User: The target is a PH domain-containing protein from Nostocaceae, possibly just one domain of it. Where does this antibody Fv meet it?

Target sequence: MKYWRIEGTYLVYIELDYDVPLQFIFTEERLSQWVQHLSEKRWGTPEVIDEFFNAASTWMIQHQKDKVFV

Starting Fv: VH: EVKLVESGGGLVQPGGSLTLSCATSGFTFSEYNMYWVRQTPEKRLEWVAYISKKGPLIYYSDAVKGRFTISRDNAKNTLFLQMSRLKSEDTAVYYCARNFRRKEFYWGQGTSVTVSS VL: DVVMTQTPLSLPVSLGDQASISCRSSQSLTFFDEDSTVHWYLQKPGQSPKLLIYKASERASGVPDRFSGSGSGTDFTLKISRVEAEDLGVYFCSQSEDGENMTFGGGTKLEIK

Modelled complex:
């Protein structure tokens, strides 16, 4: 990833250390609300948002699977 | 020990220029976003400028946009504020401050700028 | 821009009193699951501001437990359970999410009656 990194349960925007708590992104509606919020940022360019969406979507799918085995 | 030490303040006439410096030590400067914040004679706090840890994200308050330039030298652990076309409204104590994530905000001791005829 | 309205401007107290300082924002500062971006500072005479409370309710290192912060949405409060002489000075609230939107309350001077 170019703009974001995963740190524990957070997706962190590298340049500003702006952290997003992935553990609360468990529905597509919540993911869409986060995408809208981030797109309002001066640094929320299409490239930054696309990378966020892909990473958060992957986490959300993996977290649902992991929830079964916890 | 974390230290932020501002310098370069002084008395200047309207329309003049001044460059402030903030020398830092006791932490890895290049990992921190940096701010200039000023305190007016009326004791109100006003944000002035912001620079991201690597430098590509730079923001200014509307009051100083086009007149002030924030920069940093990560090799020398130093933050700068170049001020031009100074106005009486710019009279303040100028603080540099560091921020790590959206959590912590640590202030320097300040340097005084007086813009007076 | 988010306007932070701080009340009262001056708060005269006797030592040992409880003190309460209010900060109100023009927009909600509790968004989604995010931690609050409201912070509190104390500026003692002749000093720079020092962080007391971050994220509305978290005490900074070395801050006594007589200081507490609370609030959400647009309404935030700093309380001092028993005022001591070392607590005198000017209190500021602030908000910032990502650096450029930082704004401050107008300050509250805590002083002896």

Expert: The site includes strand residues such as D17, Y18 and D19, loop residues such as E15, L16 and R42, and helical W34 and H37. Numbering runs sequentially along each chain. Antibody residues carry VH or VL, and unlabelled residues are the target's. All structures and outcomes here are computed predictions, not measurements.

User: The first round changes VH S to R at position 52 and K to S at 54. What happens?

Expert: Predicted binding is reduced, so the start remains the running best. Both residues of VH CDR2 originally lie against E15, with VH S52 hydrogen bonding to it. The variant cannot be placed reliably. Arginine may be too bulky here, but the edits aren't separated.

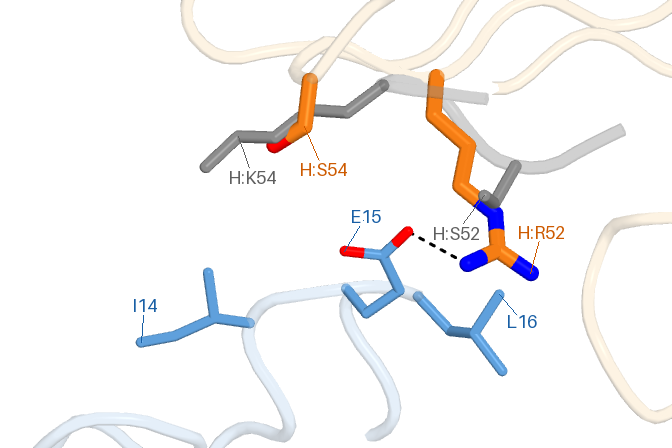
VH S to R at 52 and K to S at 54 near I14, E15 and L16, with old side chains gray, new ones orange and target residues blue. In every panel, a dashed line is a polar contact in that particular model; the text goes by what most predictions agree on, which may be fewer bonds.

User: What about VH G to S at 55, with VL F to G at 31 and E to D at 100?

Expert: Predicted binding is essentially unchanged, and the start stays. VH S55 adds hydrogen bonding to E15, VL G31 gives up the ring's contact with H37, and the shorter VL D100 keeps the salt bridge to R42. Gains and losses may cancel.

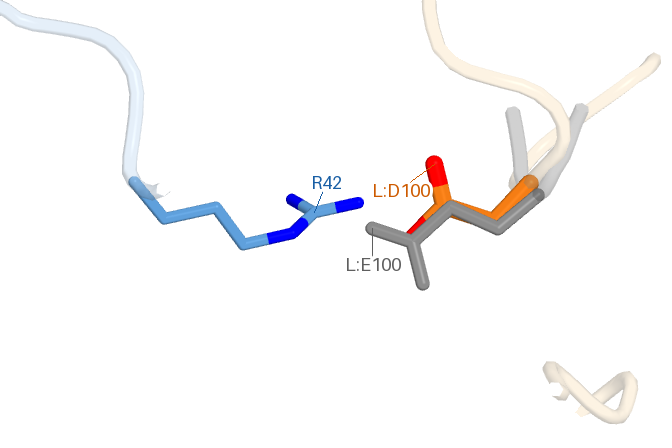
VL E to D at 100 beside R42, with the old binder overlaid on the new pose.

User: And VL F to I at 32 with E to F at 100?

Expert: Again, predicted binding is about unchanged, and neither edit is kept. VL I32 still touches R30 but leaves Q33. VL F100 trades its salt bridge for nonpolar contact with R42 and W43, suggesting that charge is optional there.

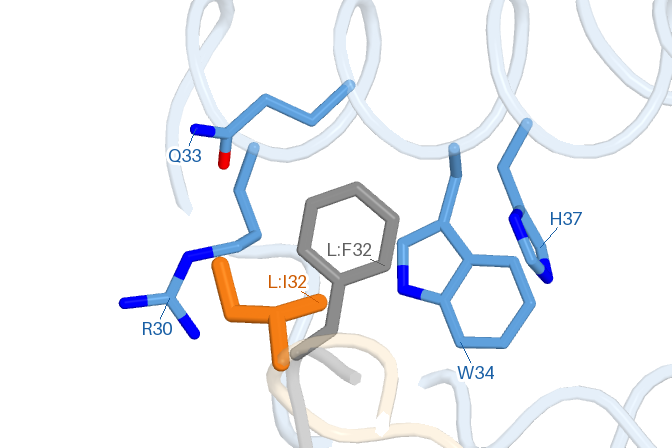
VL F to I at 32 near R30, Q33, W34 and H37.

User: Next come VH P to I at 56 and L to Y at 57.

Expert: Predicted affinity increases, making this the running best. VH I56 rests against E15, as proline did. VH Y57 keeps leucine's contacts with E15 and L16, reaches W43, and both touches and hydrogen bonds to Y13. A larger ring with a polar tip plausibly suits this patch, though either edit could contribute.

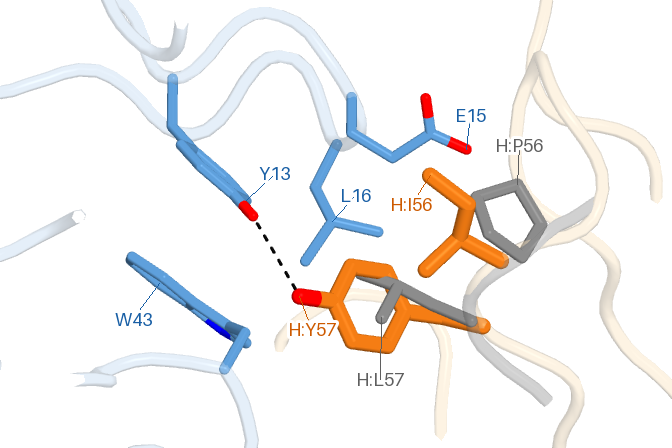
VH P to I at 56 and L to Y at 57 with Y13, E15, L16 and W43.

User: How do VH E to R at 31 and VL F to N at 32 fare?

Expert: Predicted binding is reduced, so both are dropped. VH position 31 only grazes D17 either way. VL N32 replaces ring contact with a hydrogen bond to Q33, while neighboring VL D33 loses F24 and its salt bridge to R30. Those losses may outweigh the new bond.

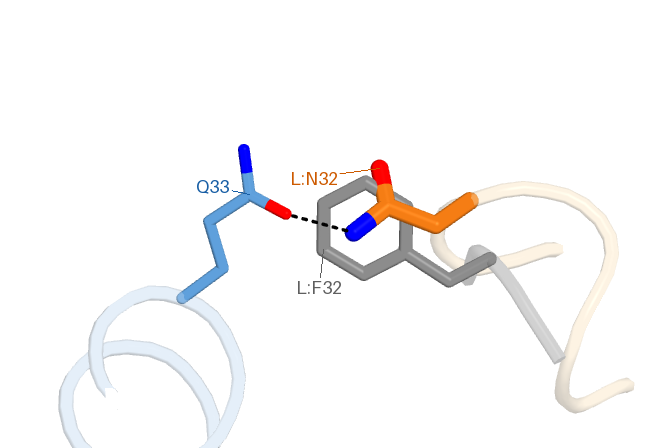
VL F to N at 32 beside Q33.

User: Suppose VH takes I to T at 56 and R to T at 102, and VL takes F to S at 31.

Expert: Predicted affinity decreases, and the running best holds. Previously VH I56 touches E15, VH R102 pairs with D19, and VL F31 lies against W34 and H37. With small polar replacements, no dependable pose emerges, so the cause can't be located.

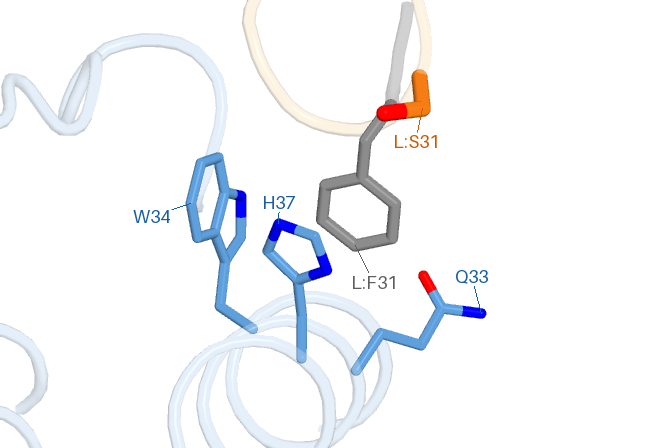
VL F to S at 31 near Q33, W34 and H37.

User: What about VH S to P at 52 and F to V at 100?

Expert: They are discarded because predicted binding is reduced. The new placement is uncertain. VH F100 has no stable target contact to lose, so suspicion falls on proline, which cannot supply serine's hydrogen bond to E15.

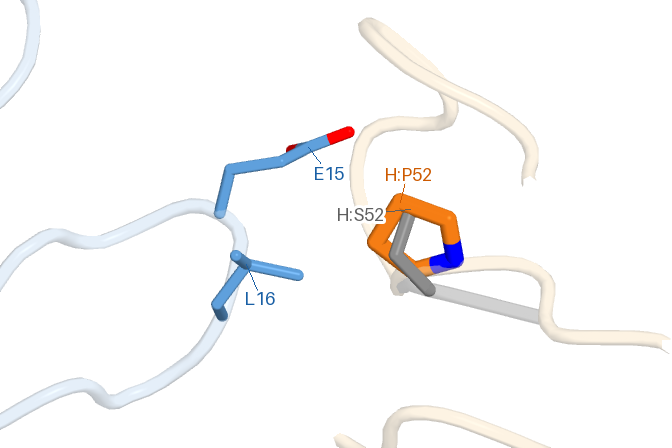
VH S to P at 52 near E15 and L16.

User: Now VH S to G at 52 and R to D at 102, plus VL D to M at 33 and E to D at 34.

Expert: Predicted affinity decreases, and nothing carries forward. The edits remove the hydroxyl facing E15 and the charges pairing with D19 and R30, and shorten the side chain bonded to Y18. Any of these could matter, as the complex has no trustworthy arrangement.

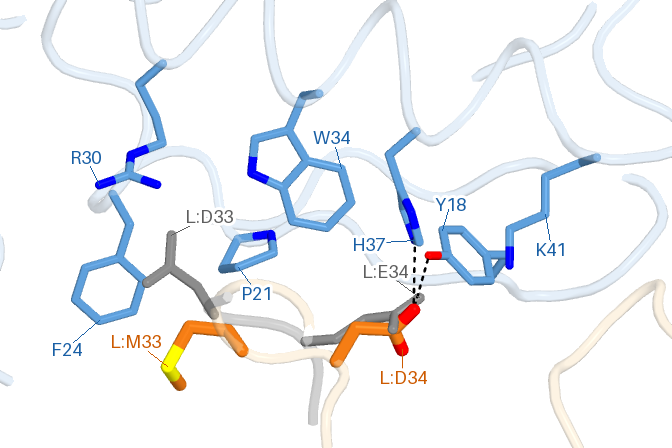
VL D to M at 33 and E to D at 34 near Y18, F24, R30 and W34.

User: And VH K to E at 53 with VL F to N at 31?

Expert: Predicted binding is sharply reduced, leaving the running best in place. VH K53 normally forms a salt bridge with D17 and hydrogen bonds to E15 and the I14 backbone. Glutamate would plausibly be repelled by these acids, but the pose is unresolved, and the VL ring against W34 and H37 goes too.

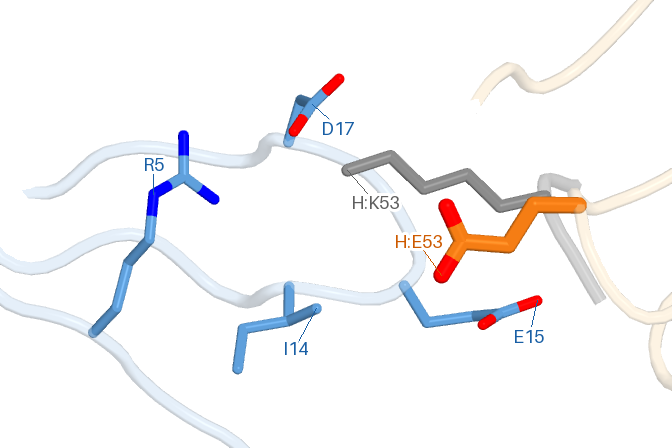
VH K to E at 53 near R5, I14, E15 and D17, with the variant overlaid on the earlier design's pose.

User: What follows from VH Y to V at 50 and R to F at 101?

Expert: A decrease in predicted affinity, so neither stays. VH V50 no longer reaches L16. VH F101 touches R5, V12 and D17, but forfeits arginine's salt bridges to E7 and D19. This acidic patch seems to prefer a positive charge despite nearby R5.

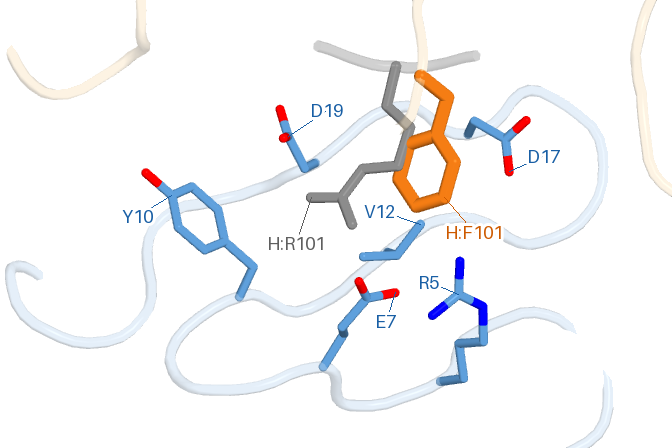
VH R to F at 101 among R5, E7, V12, D17 and D19.

User: How about VH N to R at 33 and VL E to M at 34?

Expert: Predicted binding is roughly unchanged, and the running best stands. VH R33 preserves the hydrogen bond to the L16 backbone and adds contact there. VL M34 lets go of Y18 and W34, while VL F32 takes over W34 and H37 from VL F31, hinting that this loop can adapt.

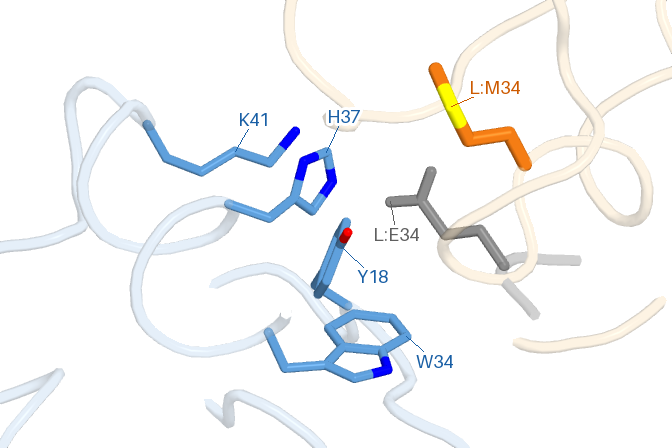
VL E to M at 34 near Y18, W34, H37 and K41.

User: Then VH Y to M at 50 and K to R at 54?

Expert: These leave predicted binding about unchanged and aren't adopted. VH R54 gains a salt bridge to E15, whereas VH M50 merely brushes L16, which tyrosine leaned on. One may offset the other.

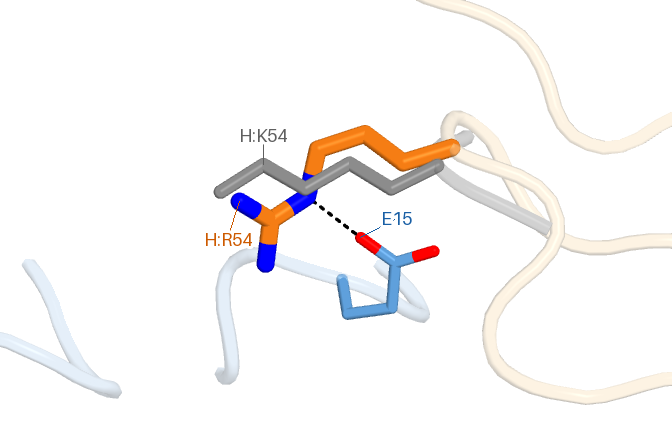
VH K to R at 54 beside E15.

User: What of VH S to V at 52 and VL F to V at 32?

Expert: Predicted affinity decreases, so both are set aside. Valine lacks the hydroxyl that bonds to E15, the VL ring against Q33 is gone, and no reliable pose remains. Every replacement of VH S52 has gone this way, though always alongside other edits.

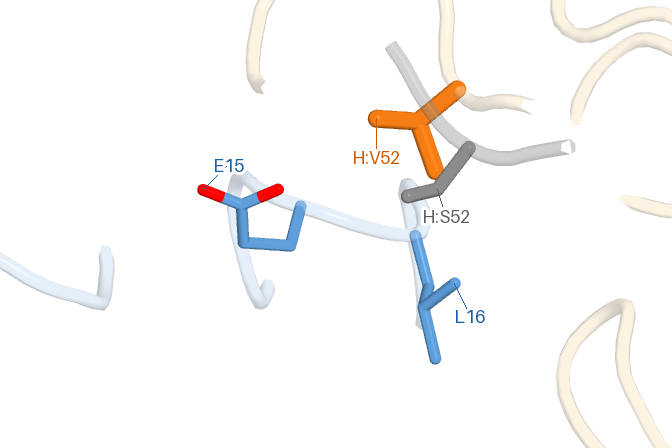
VH S to V at 52 near E15 and L16.

User: Next, VH K to S at 54 and F to A at 100, with VL E to Q at 100.

Expert: Predicted binding is improved, and all three enter the running best. VH S54 keeps its backbone bond to E15 and adds side-chain hydrogen bonding. VL Q100 hydrogen bonds to R42 in place of a salt bridge. VH position 100 stays clear of the target. Credit can't be divided, but serine at VH 54 is tolerated here, pointing to VH R52 as the first round's problem.

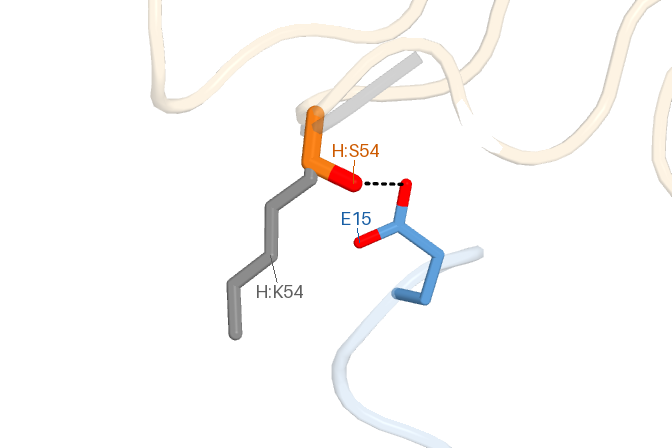
VH K to S at 54 beside E15.

User: And VH K to Y at 53 with VL F to V at 31?

Expert: Predicted binding is reduced, so neither is retained. Tyrosine touches I14 and E15 but loses lysine's hydrogen bonds and its salt bridge to D17. The pose shifts, and VH N33 leaves the L16 backbone. VL V31 loses Q33 but keeps W34 and H37, making lysine the likelier loss.

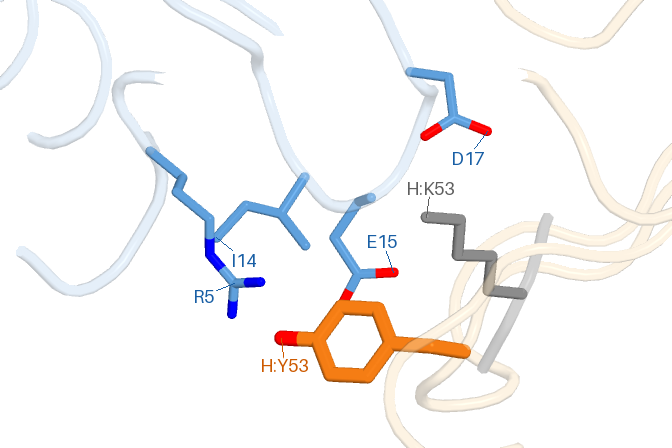
VH K to Y at 53 with R5, I14, E15 and D17.

User: What do VH G to L at 55 and VL F to A at 32 do?

Expert: Predicted affinity decreases, and the running best is kept. Like glycine, VH L55 scarcely meets E15. VL A32 only skims R30, where the ring covered R30 and Q33, and VL D35 loses Y10. Less buried surface may be responsible.

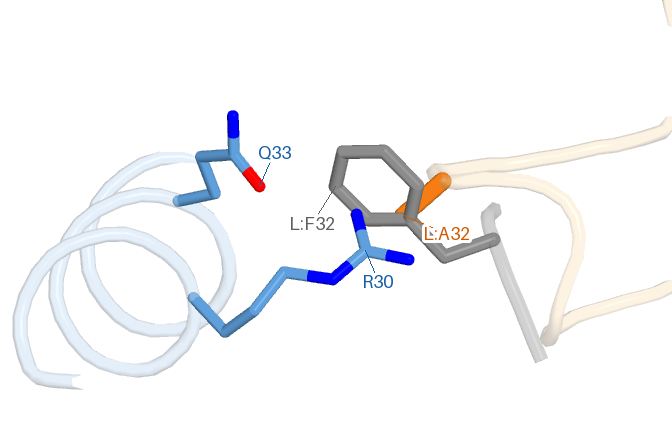
VL F to A at 32 near R30 and Q33.

User: How about VL T to D at 30 and N to E at 101?

Expert: Predicted affinity increases, and both join the running best. VL position 30 makes no lasting contact before or after. VL E101 forms a salt bridge with R42 where asparagine had no steady partner, and VL Q100 now touches L16. The charge pairing is a likely contributor, though it isn't tested alone.

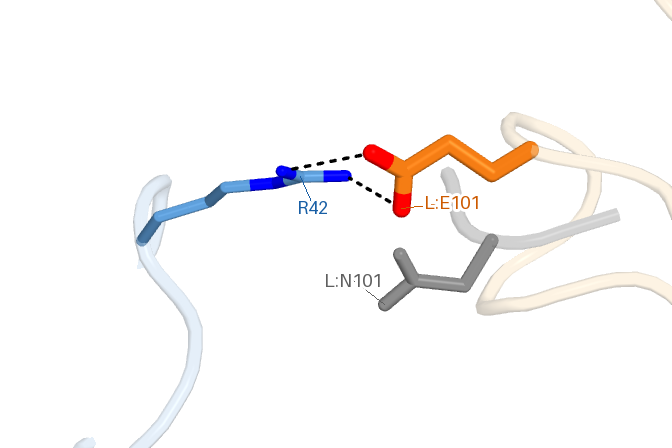
VL N to E at 101 beside R42.

User: And VH G to S at 55 and R to F at 102, with VL D to N at 35 and A to I at 56?

Expert: Predicted binding is improved, so all four are carried forward. VL N35 leaves Y10 to lie against Y18 and D19, hydrogen bonding to the D19 backbone, while VL D33 gains bonds to Y18 and H37. VH F102 gives up a salt bridge to E7 but no longer puts positive charge near R5. Relief of repulsion at D19 and R5 may help. Contacts don't explain any role for VH S55, still marginal at E15, or VL I56, still away from the target.

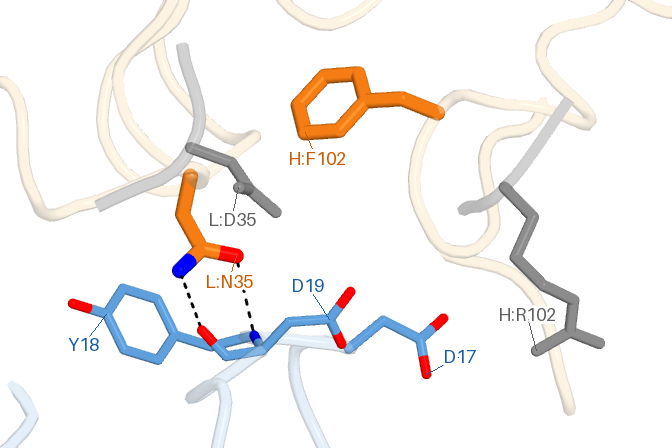
VL D to N at 35 and VH R to F at 102 near D17, Y18 and D19, with the old binder overlaid on the new pose.

User: Which design is best overall?

Expert: That last one. Its predicted binding is greatly improved over the start, although the modelled interface is only moderately confident.

Final Fv: VH: EVKLVESGGGLVQPGGSLTLSCATSGFTFSEYNMYWVRQTPEKRLEWVAYISKSSIYIYYSDAVKGRFTISRDNAKNTLFLQMSRLKSEDTAVYYCARNARFKEFYWGQGTSVTVSS VL: DVVMTQTPLSLPVSLGDQASISCRSSQSLDFFDENSTVHWYLQKPGQSPKLLIYKISERASGVPDRFSGSGSGTDFTLKISRVEAEDLGVYFCSQSEDGQEMTFGGGTKLEIK

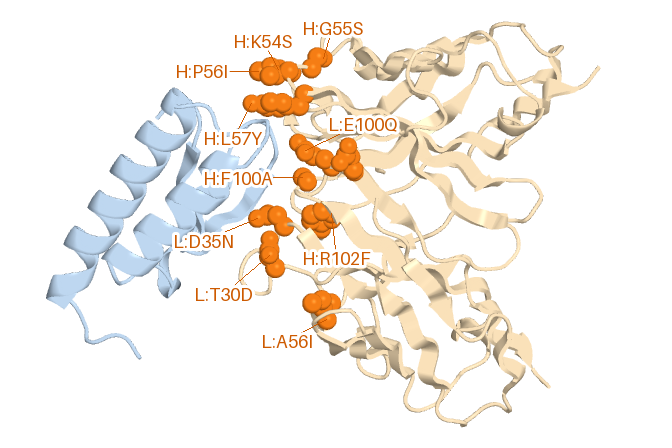
The whole final complex, with the target pale blue, the binder pale orange and side chains that differ from the start as orange spheres.

User: So what does this target want from a binder?

Expert: The predictions favor a VH CDR2 that surrounds E15 with hydrogen bonds, using small serines at 52 and 54, with lysine at 53 reaching D17. They favor tyrosine at VH 57 against Y13, L16 and W43, a hydrogen bond from VH 33 to the L16 backbone, and arginine at VH 101 for E7 and D19.

On VL, they favor acids at 33 and 98 for K41 and at 101 for R42, neutral asparagine at 35 beside D19, and a sizable hydrophobic residue at 32 near W34. VL 100 accepts varied side chains.

They disfavor replacing VH S52, removing the positive charge at VH 53 or 101, and shrinking VL 32 to valine, alanine or asparagine. Since every round combines edits, each of these preferences is an inference.